User: The target is a GIY-YIG domain-containing protein.

Target sequence: MRLARWVIRAVIPVGLIGTYILHRGSSPVYVGRSDTDLRRRLLEHSARARGEYFSYDVHYTSEQAFEVECSLFHALRPALTNVLHPDRPNHLTSPCPFCLDTLGDVLGNRLRTPNL

Starting minibinder: DLEKILKKILKFFLRFYRASKRKGYNKEARLARRFIRFLRRLLNSKGNSPVTKLIVKFLLKVYKIFSKKYSFEKID

In silico complex, binder last:
Amino acid sequence: MRLARWVIRAVIPVGLIGTYILHRGSSPVYVGRSDTDLRRRLLEHSARARGEYFSYDVHYTSEQAFEVECSLFHALRPALTNVLHPDRPNHLTSPCPFCLDTLGDVLGNRLRTPNL
Amino acid sequence: DLEKILKKILKFFLRFYRASKRKGYNKEARLARRFIRFLRRLLNSKGNSPVTKLIVKFLLKVYKIFSKKYSFEKID
């Protein structure tokens, strides 16, 4: 969808938790989430011309949105302009499940035997 | 077919979880449980969206790394 005020207002109700991808041309350039108001977040990006198009999903909880945002960040990482890994929601104690630190702990440890 | 791929990955992490629990590997079991929960949510969503395809492509990469490194038939 075009990252335009009238499009965002037409398709996204206020007050939704969601994730989004911003695009320039056909290329993804940014991933993010809103824990409170996806519509407001996309309107801010539109006002600052941070992309030409967007895609989005709506989620029931911030934890679901965080995990989806993390999965997209890692899936798209080489092409993204994101400098920092997604921030964990304040009330959530579990970190990103897809980070190299998390995976490396598991991949490097007890089940790591080449010829089992 | 995204559903078939997700079910294959889910089956792997269920086995990984059970093997980790049997051996008392709590970090491994906790990570597997988070993956299982995430995969089940993706399966319950009816989206064939481009977003879901991107996530599945990433999860397939993770699955291939884990499946190349670990064999549960050898553990059992």

Expert: All structures and binding effects here come from computation, not measurement.

User: I need a binder at least as good as the starting one. Does the L31->A + F38->V mutant clear that bar?

Expert: No, it is predicted to fall far short. Binder L31 rests on target P97 and V106, and binder F38 on target E67, V68, S71 and F98. Shrinking both probably removes important hydrophobic packing, but the mutant cannot be placed reliably, so its contacts are unknown. The start remains the working design.

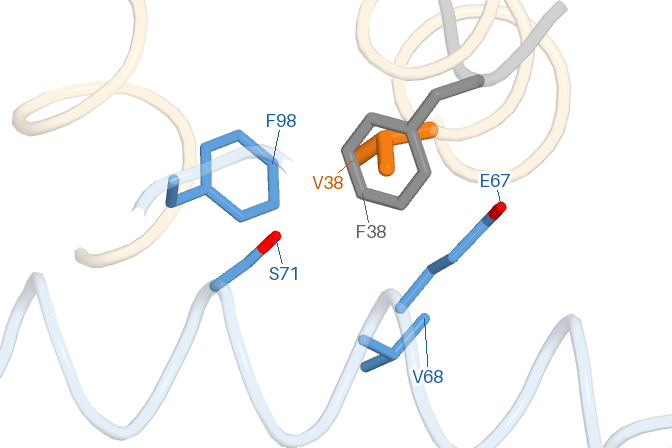
F38->V is shown near target E67, V68, S71 and F98, with the old side chain gray, the new one orange and target residues blue. Throughout, dashed lines are the polar contacts of just the one model drawn; the text counts only contacts that most of the models share.

User: Does S20->R + L31->A bind more tightly or more loosely than the working design?

Expert: More loosely, by prediction, so it is dropped. Binder S20 only grazes target L111, while alanine again shortens the side chain covering target P97 and V106. No dependable binding arrangement emerges. L31->A is common to both losses, which makes it a suspect, but it is never tested alone.

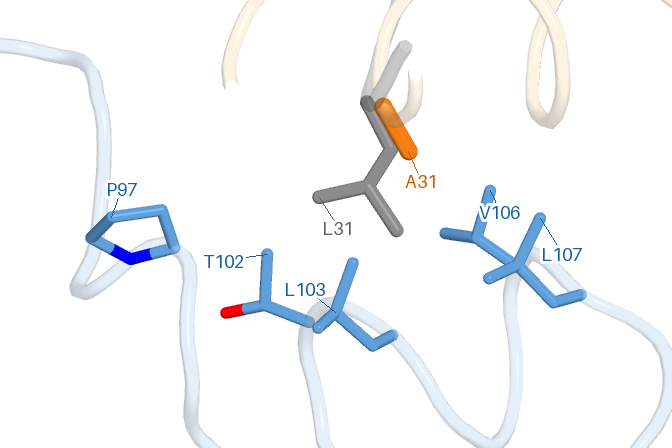
L31->A is shown near target P97, T102, L103, V106 and L107.

User: Does R41->Y weaken or strengthen the association?

Expert: It greatly strengthens the predicted association and enters the working design. Arginine lies against target Q64 and forms a salt bridge with E67. Tyrosine keeps Q64 and both packs against and hydrogen-bonds to target H59, so a ring with a polar tip seems to suit this spot. Binder K46 also reaches target D57 and the V58 backbone, and binder L59 meets target F98.

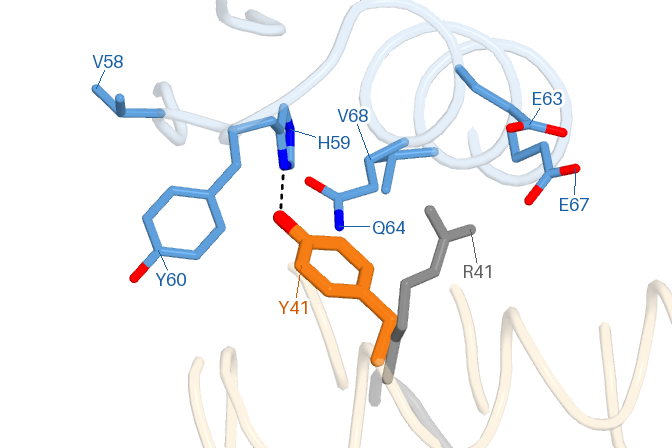
R41->Y is shown near target H59, Y60, Q64 and E67.

User: Would the binder bind better or worse after F58->H?

Expert: Worse, according to the prediction, so F58 stays. Phenylalanine covers target S71, H74, A75 and F98, and histidine keeps all but S71. Binder F35 and L54 also lose target P97 and L76, respectively. The more polar ring may give up packing here without gaining a hydrogen bond in return.

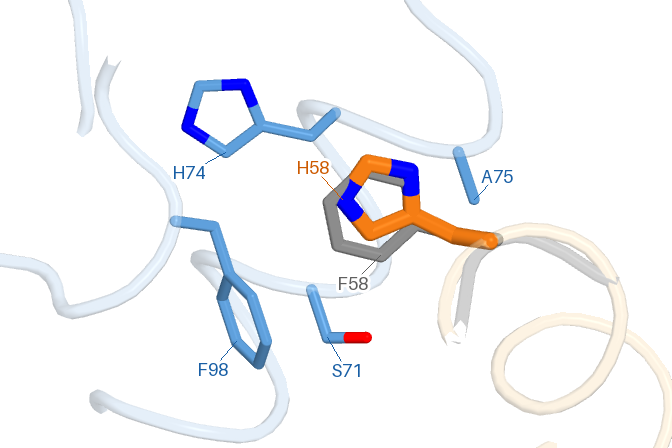
F58->H is shown near target S71, H74, A75 and F98.

User: With F16->Y + R34->S, would you call the result a stronger or weaker binder?

Expert: Much weaker, as modelled, and neither mutation is kept. Binder R34 forms a salt bridge with target E67 and a hydrogen bond to the P95 backbone. Serine makes neither, touching target P97 and F98. The binder shifts, and its residue 16 moves from target L116 to P114. Losing the arginine's polar contacts is a plausible cause, though the two effects cannot be separated.

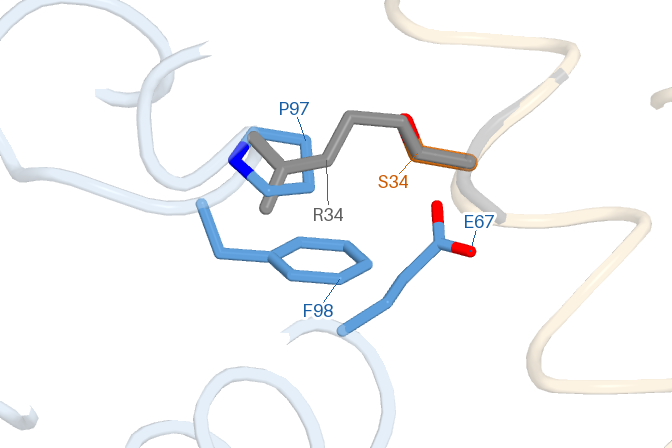
R34->S is shown near target E67, P97 and F98, with the old binder laid onto the new pose.

User: Is V51->L + F58->L at least as good as the working design?

Expert: Yes, it is predicted to match it, which leaves the working design unchanged. Binder L51 keeps target L72 and adds I21, while binder L58 touches the same residues as phenylalanine. In this pairing, position 58 apparently manages with a hydrophobic side chain that has no ring.

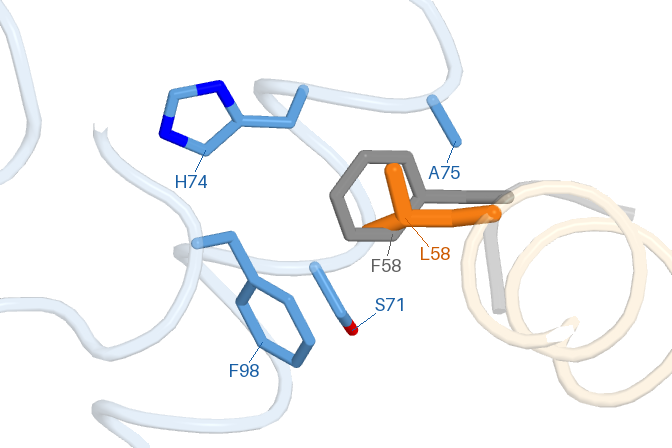
F58->L is shown near target S71, H74, A75 and F98.

User: Does Y41->N + K69->N bind more tightly or more loosely?

Expert: Far more loosely in the prediction, so it is set aside. The short N41 loses target H59 and only brushes Q64, and binder K46 lets go of target D57 and V58. N69 still touches target L107 but trades the hydrogen bond to its backbone for one with R110. The loss fits the earlier value of tyrosine, although K69->N may contribute.

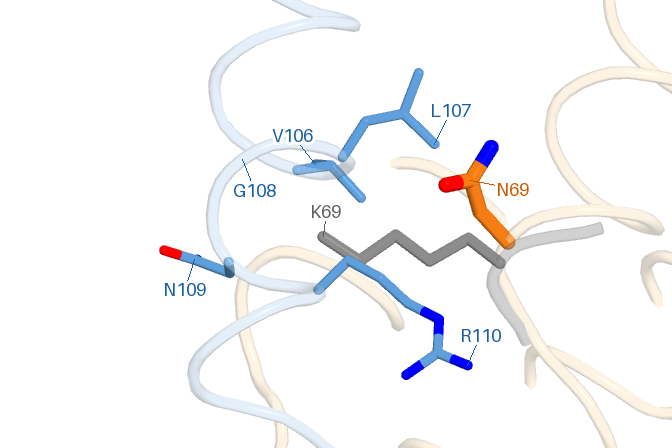
K69->N is shown near target V106 through R110.

User: Does I55->T weaken or strengthen the association?

Expert: It strengthens the computed association and is carried forward. Isoleucine sits against target S71 and L72, whereas threonine hydrogen-bonds to that serine. A small hydroxyl-bearing side chain likely suits this polar spot among hydrophobic neighbours. Elsewhere, binder S49 gains a hydrogen bond to target D57, while binder R37 loses its salt bridge to target E67.

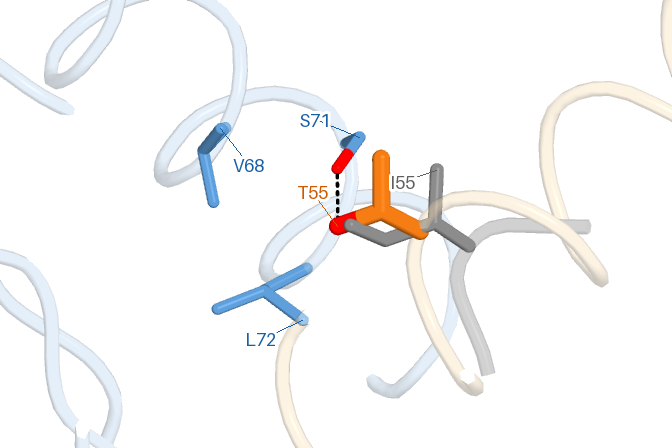
I55->T is shown near target V68, S71 and L72.

User: On this working design, would binding be better or worse after F58->H?

Expert: Neither, it is expected to be similar, and F58 stays. Histidine loses target H74 but now hydrogen-bonds to target S71, while binder T55 loses its own bond to that serine. Finding a polar partner may be why histidine is tolerated here when it was costly alongside I55.

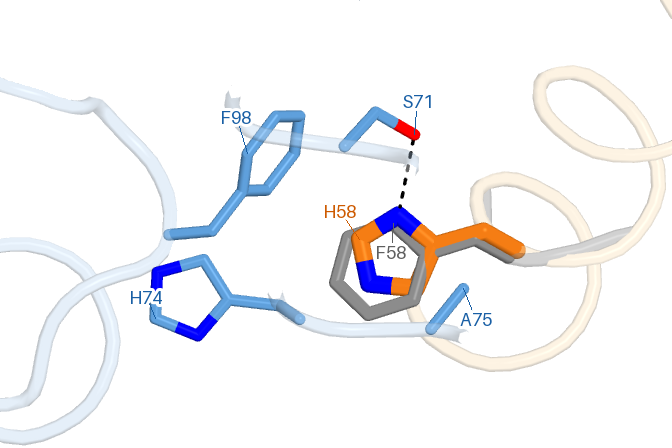
F58->H is shown near target S71, H74, A75 and F98.

User: Would R34->E make a stronger or weaker binder?

Expert: Weaker, by prediction, so R34 is retained. Arginine pairs with target E67 and bonds to the P95 backbone. Glutamate gains a hydrogen bond to target S94 but puts a negative charge beside E67. Turning attraction into repulsion probably outweighs the new bond.

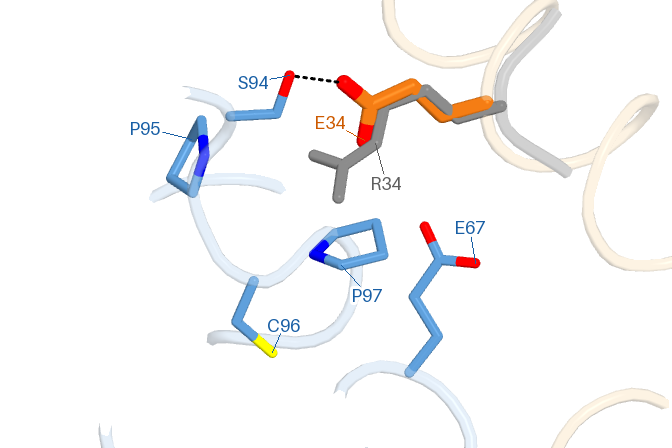
R34->E is shown near target E67 and S94 through P97.

User: Does K23->L at least equal the working design?

Expert: Yes, its predicted binding is level, though it is not adopted. Lysine bonds to the backbone of target N115 and leans on L116, while leucine makes no lasting contact. Binder F16 and A19 lose target L116 too, suggesting that these contacts with the target's tail add little.

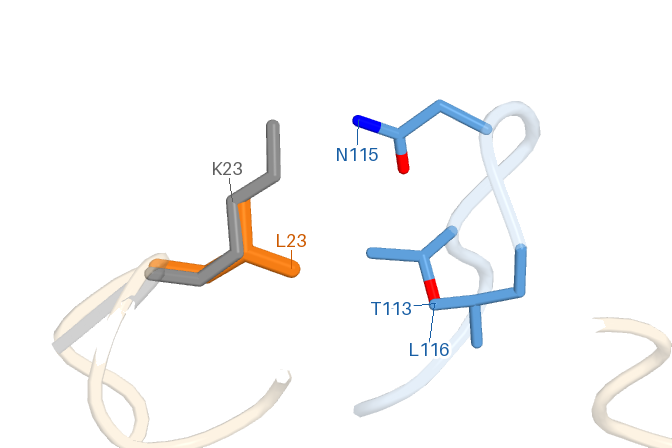
K23->L is shown near target T113, N115 and L116.

User: Does F38->W bind more tightly or more loosely?

Expert: Much more loosely, as computed, so F38 stays. Tryptophan keeps target E67, V68 and F98 and adds S71, while binder L59 loses target F98. The larger ring may crowd the site, but the contacts alone do not explain so large a drop.

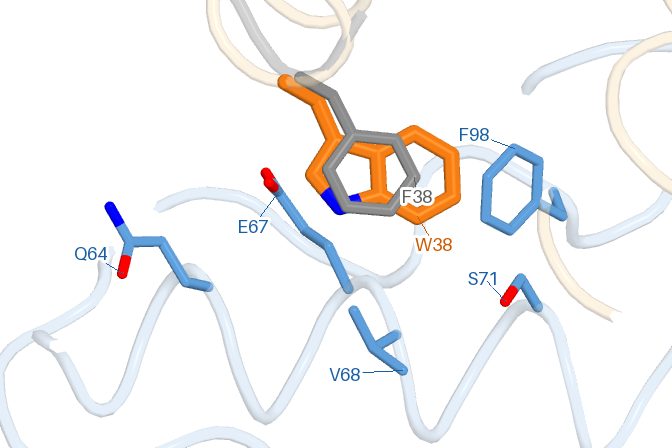
F38->W is shown near target Q64, E67, V68, S71 and F98.

User: Does F38->D + F72->Q weaken or strengthen the association?

Expert: It is predicted to weaken it sharply and is discarded. Binder F38 lies on target E67, V68 and F98, and binder F72 on target L116. The mutant has no trustworthy placement. Aspartate would plausibly suit a hydrophobic patch beside a glutamate poorly, but the share of F72->Q is unknown.

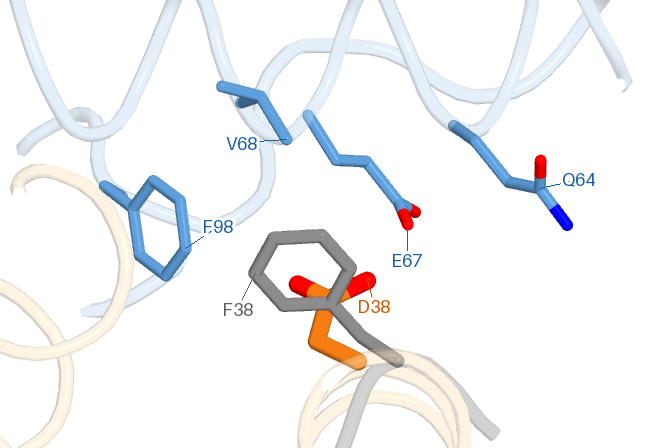
F38->D is shown near target Q64, E67, V68 and F98, with the mutant laid onto the earlier design's pose.

User: Would the binder bind better or worse after L54->I + I65->M?

Expert: Better, in the model, and both join the working design. Residue 54 still touches target L72 and L76, and residue 65 still touches target L107. Binder E28, T55 and V62 gain packing against target R112, S71 and L103, respectively. The reshaped hydrophobic side chains may seat the helix more snugly, but neither can be credited alone.

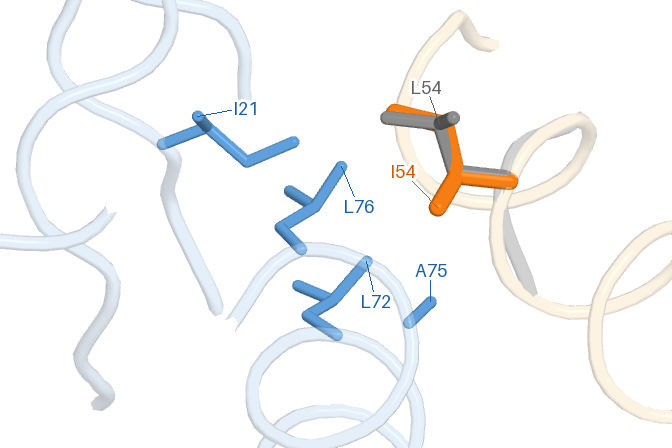
L54->I is shown near target I21, L72, A75 and L76.

User: Would you call T52->I + E73->R stronger or weaker?

Expert: Neither, its predicted binding is comparable, so the working design stands. Residue 52 exchanges a hydrogen bond with target D57 for packing against it. Residue 73 loses target N115 but keeps L116 and adds a backbone hydrogen bond there. These trades may cancel, or each may matter little.

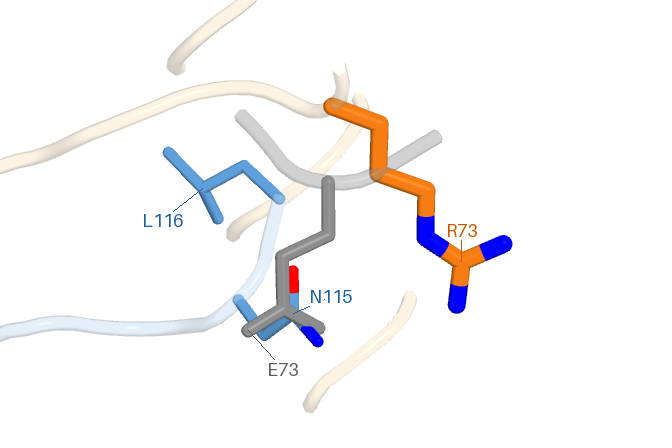
E73->R is shown near target N115 and L116.

User: I need to at least match the working design. Does F35->Y manage that?

Expert: Yes, it is expected to match it, without replacing it. Phenylalanine contacts target F98 and L103. Tyrosine keeps F98, leaves L103, and meets target P97, hydrogen-bonding to its backbone. Binder V62 also loses target L103, so the new bond may simply offset lost packing.

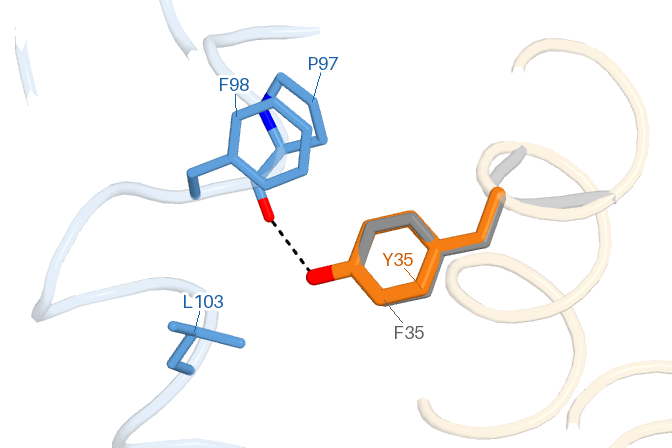
F35->Y is shown near target P97, F98 and L103.

User: Does Y70->F bind more tightly or more loosely?

Expert: Neither, it is modelled to bind about as well, and Y70 stays. Removing the hydroxyl removes a hydrogen bond to the target V106 backbone, and binder K69 loses its bond to target N109. The ring still rests on target P114 and L116, and those bonds appear dispensable.

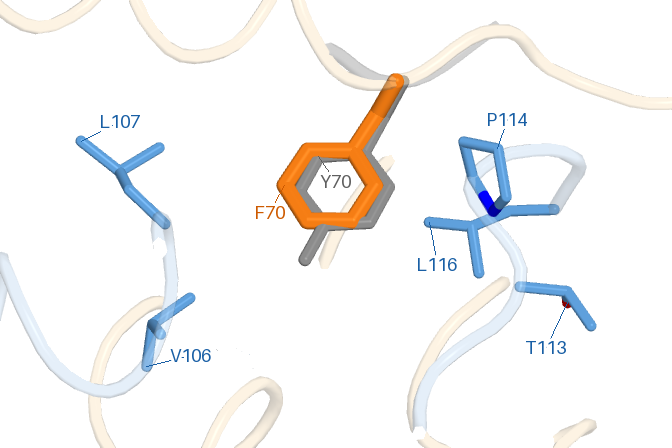
Y70->F is shown near target V106, P114 and L116.

User: Does E73->K weaken or strengthen the association?

Expert: It does neither in the prediction and is not kept. Glutamate lies against target N115 and L116, whereas lysine only skims L116. Binder K27 also loses its salt bridge to target D105. As with the mutant carrying arginine here, the charge at position 73 seems unimportant.

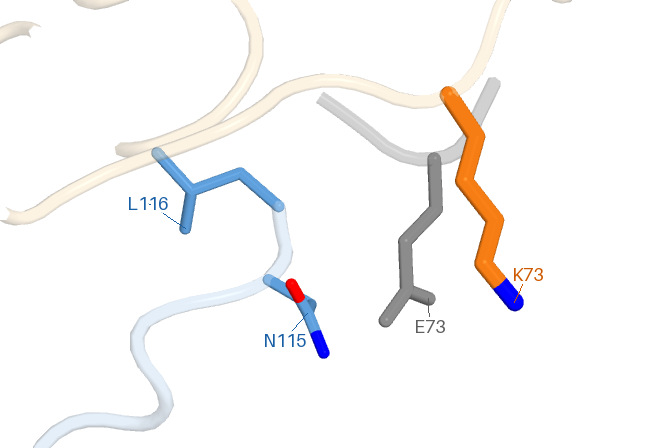
E73->K is shown near target N115 and L116.

User: Which design is best overall, and what does this target want from a binder?

Expert: The best carries R41->Y + L54->I + I55->T + I65->M and is predicted to bind far better than the start, with a confidently modelled interface.

Final sequence: DLEKILKKILKFFLRFYRASKRKGYNKEARLARRFIRFLRYLLNSKGNSPVTKITVKFLLKVYKMFSKKYSFEKID

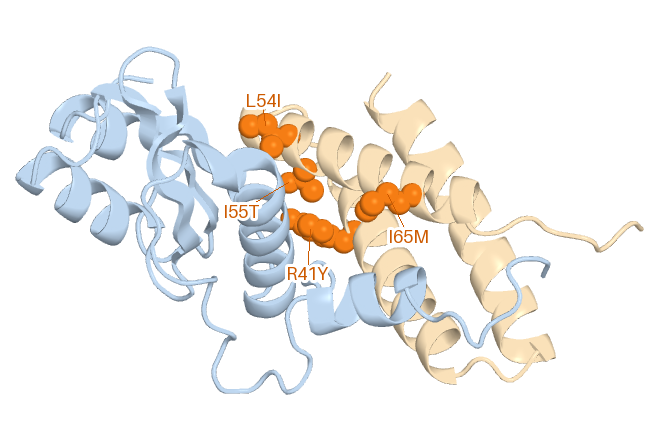
The final complex is shown with the target pale blue, the binder pale orange and side chains that differ from the start as orange spheres.

The predictions favor a hydrophobic face built from the binder's second and third helices. Binder L31, F35, F38 and F58 surround target P97 and F98, binder I54 covers target L72 and L76, and binder M65 and F66 meet target L107. Position 38 does best with phenylalanine, while 35 accepts tyrosine and 58 accepts leucine or histidine in particular settings.

They also favor well-matched polar groups: tyrosine at 41 for target H59, threonine at 55 for target S71, and arginine at 34 for target E67 and the P95 backbone. Changes at binder positions 23, 70 and 73, along the target's tail, make little difference.

They argue against a negative charge at 34 and tryptophan at 38. Less directly, since the evidence comes from paired mutations, they also disfavor short side chains at 31, 34, 38 and 41.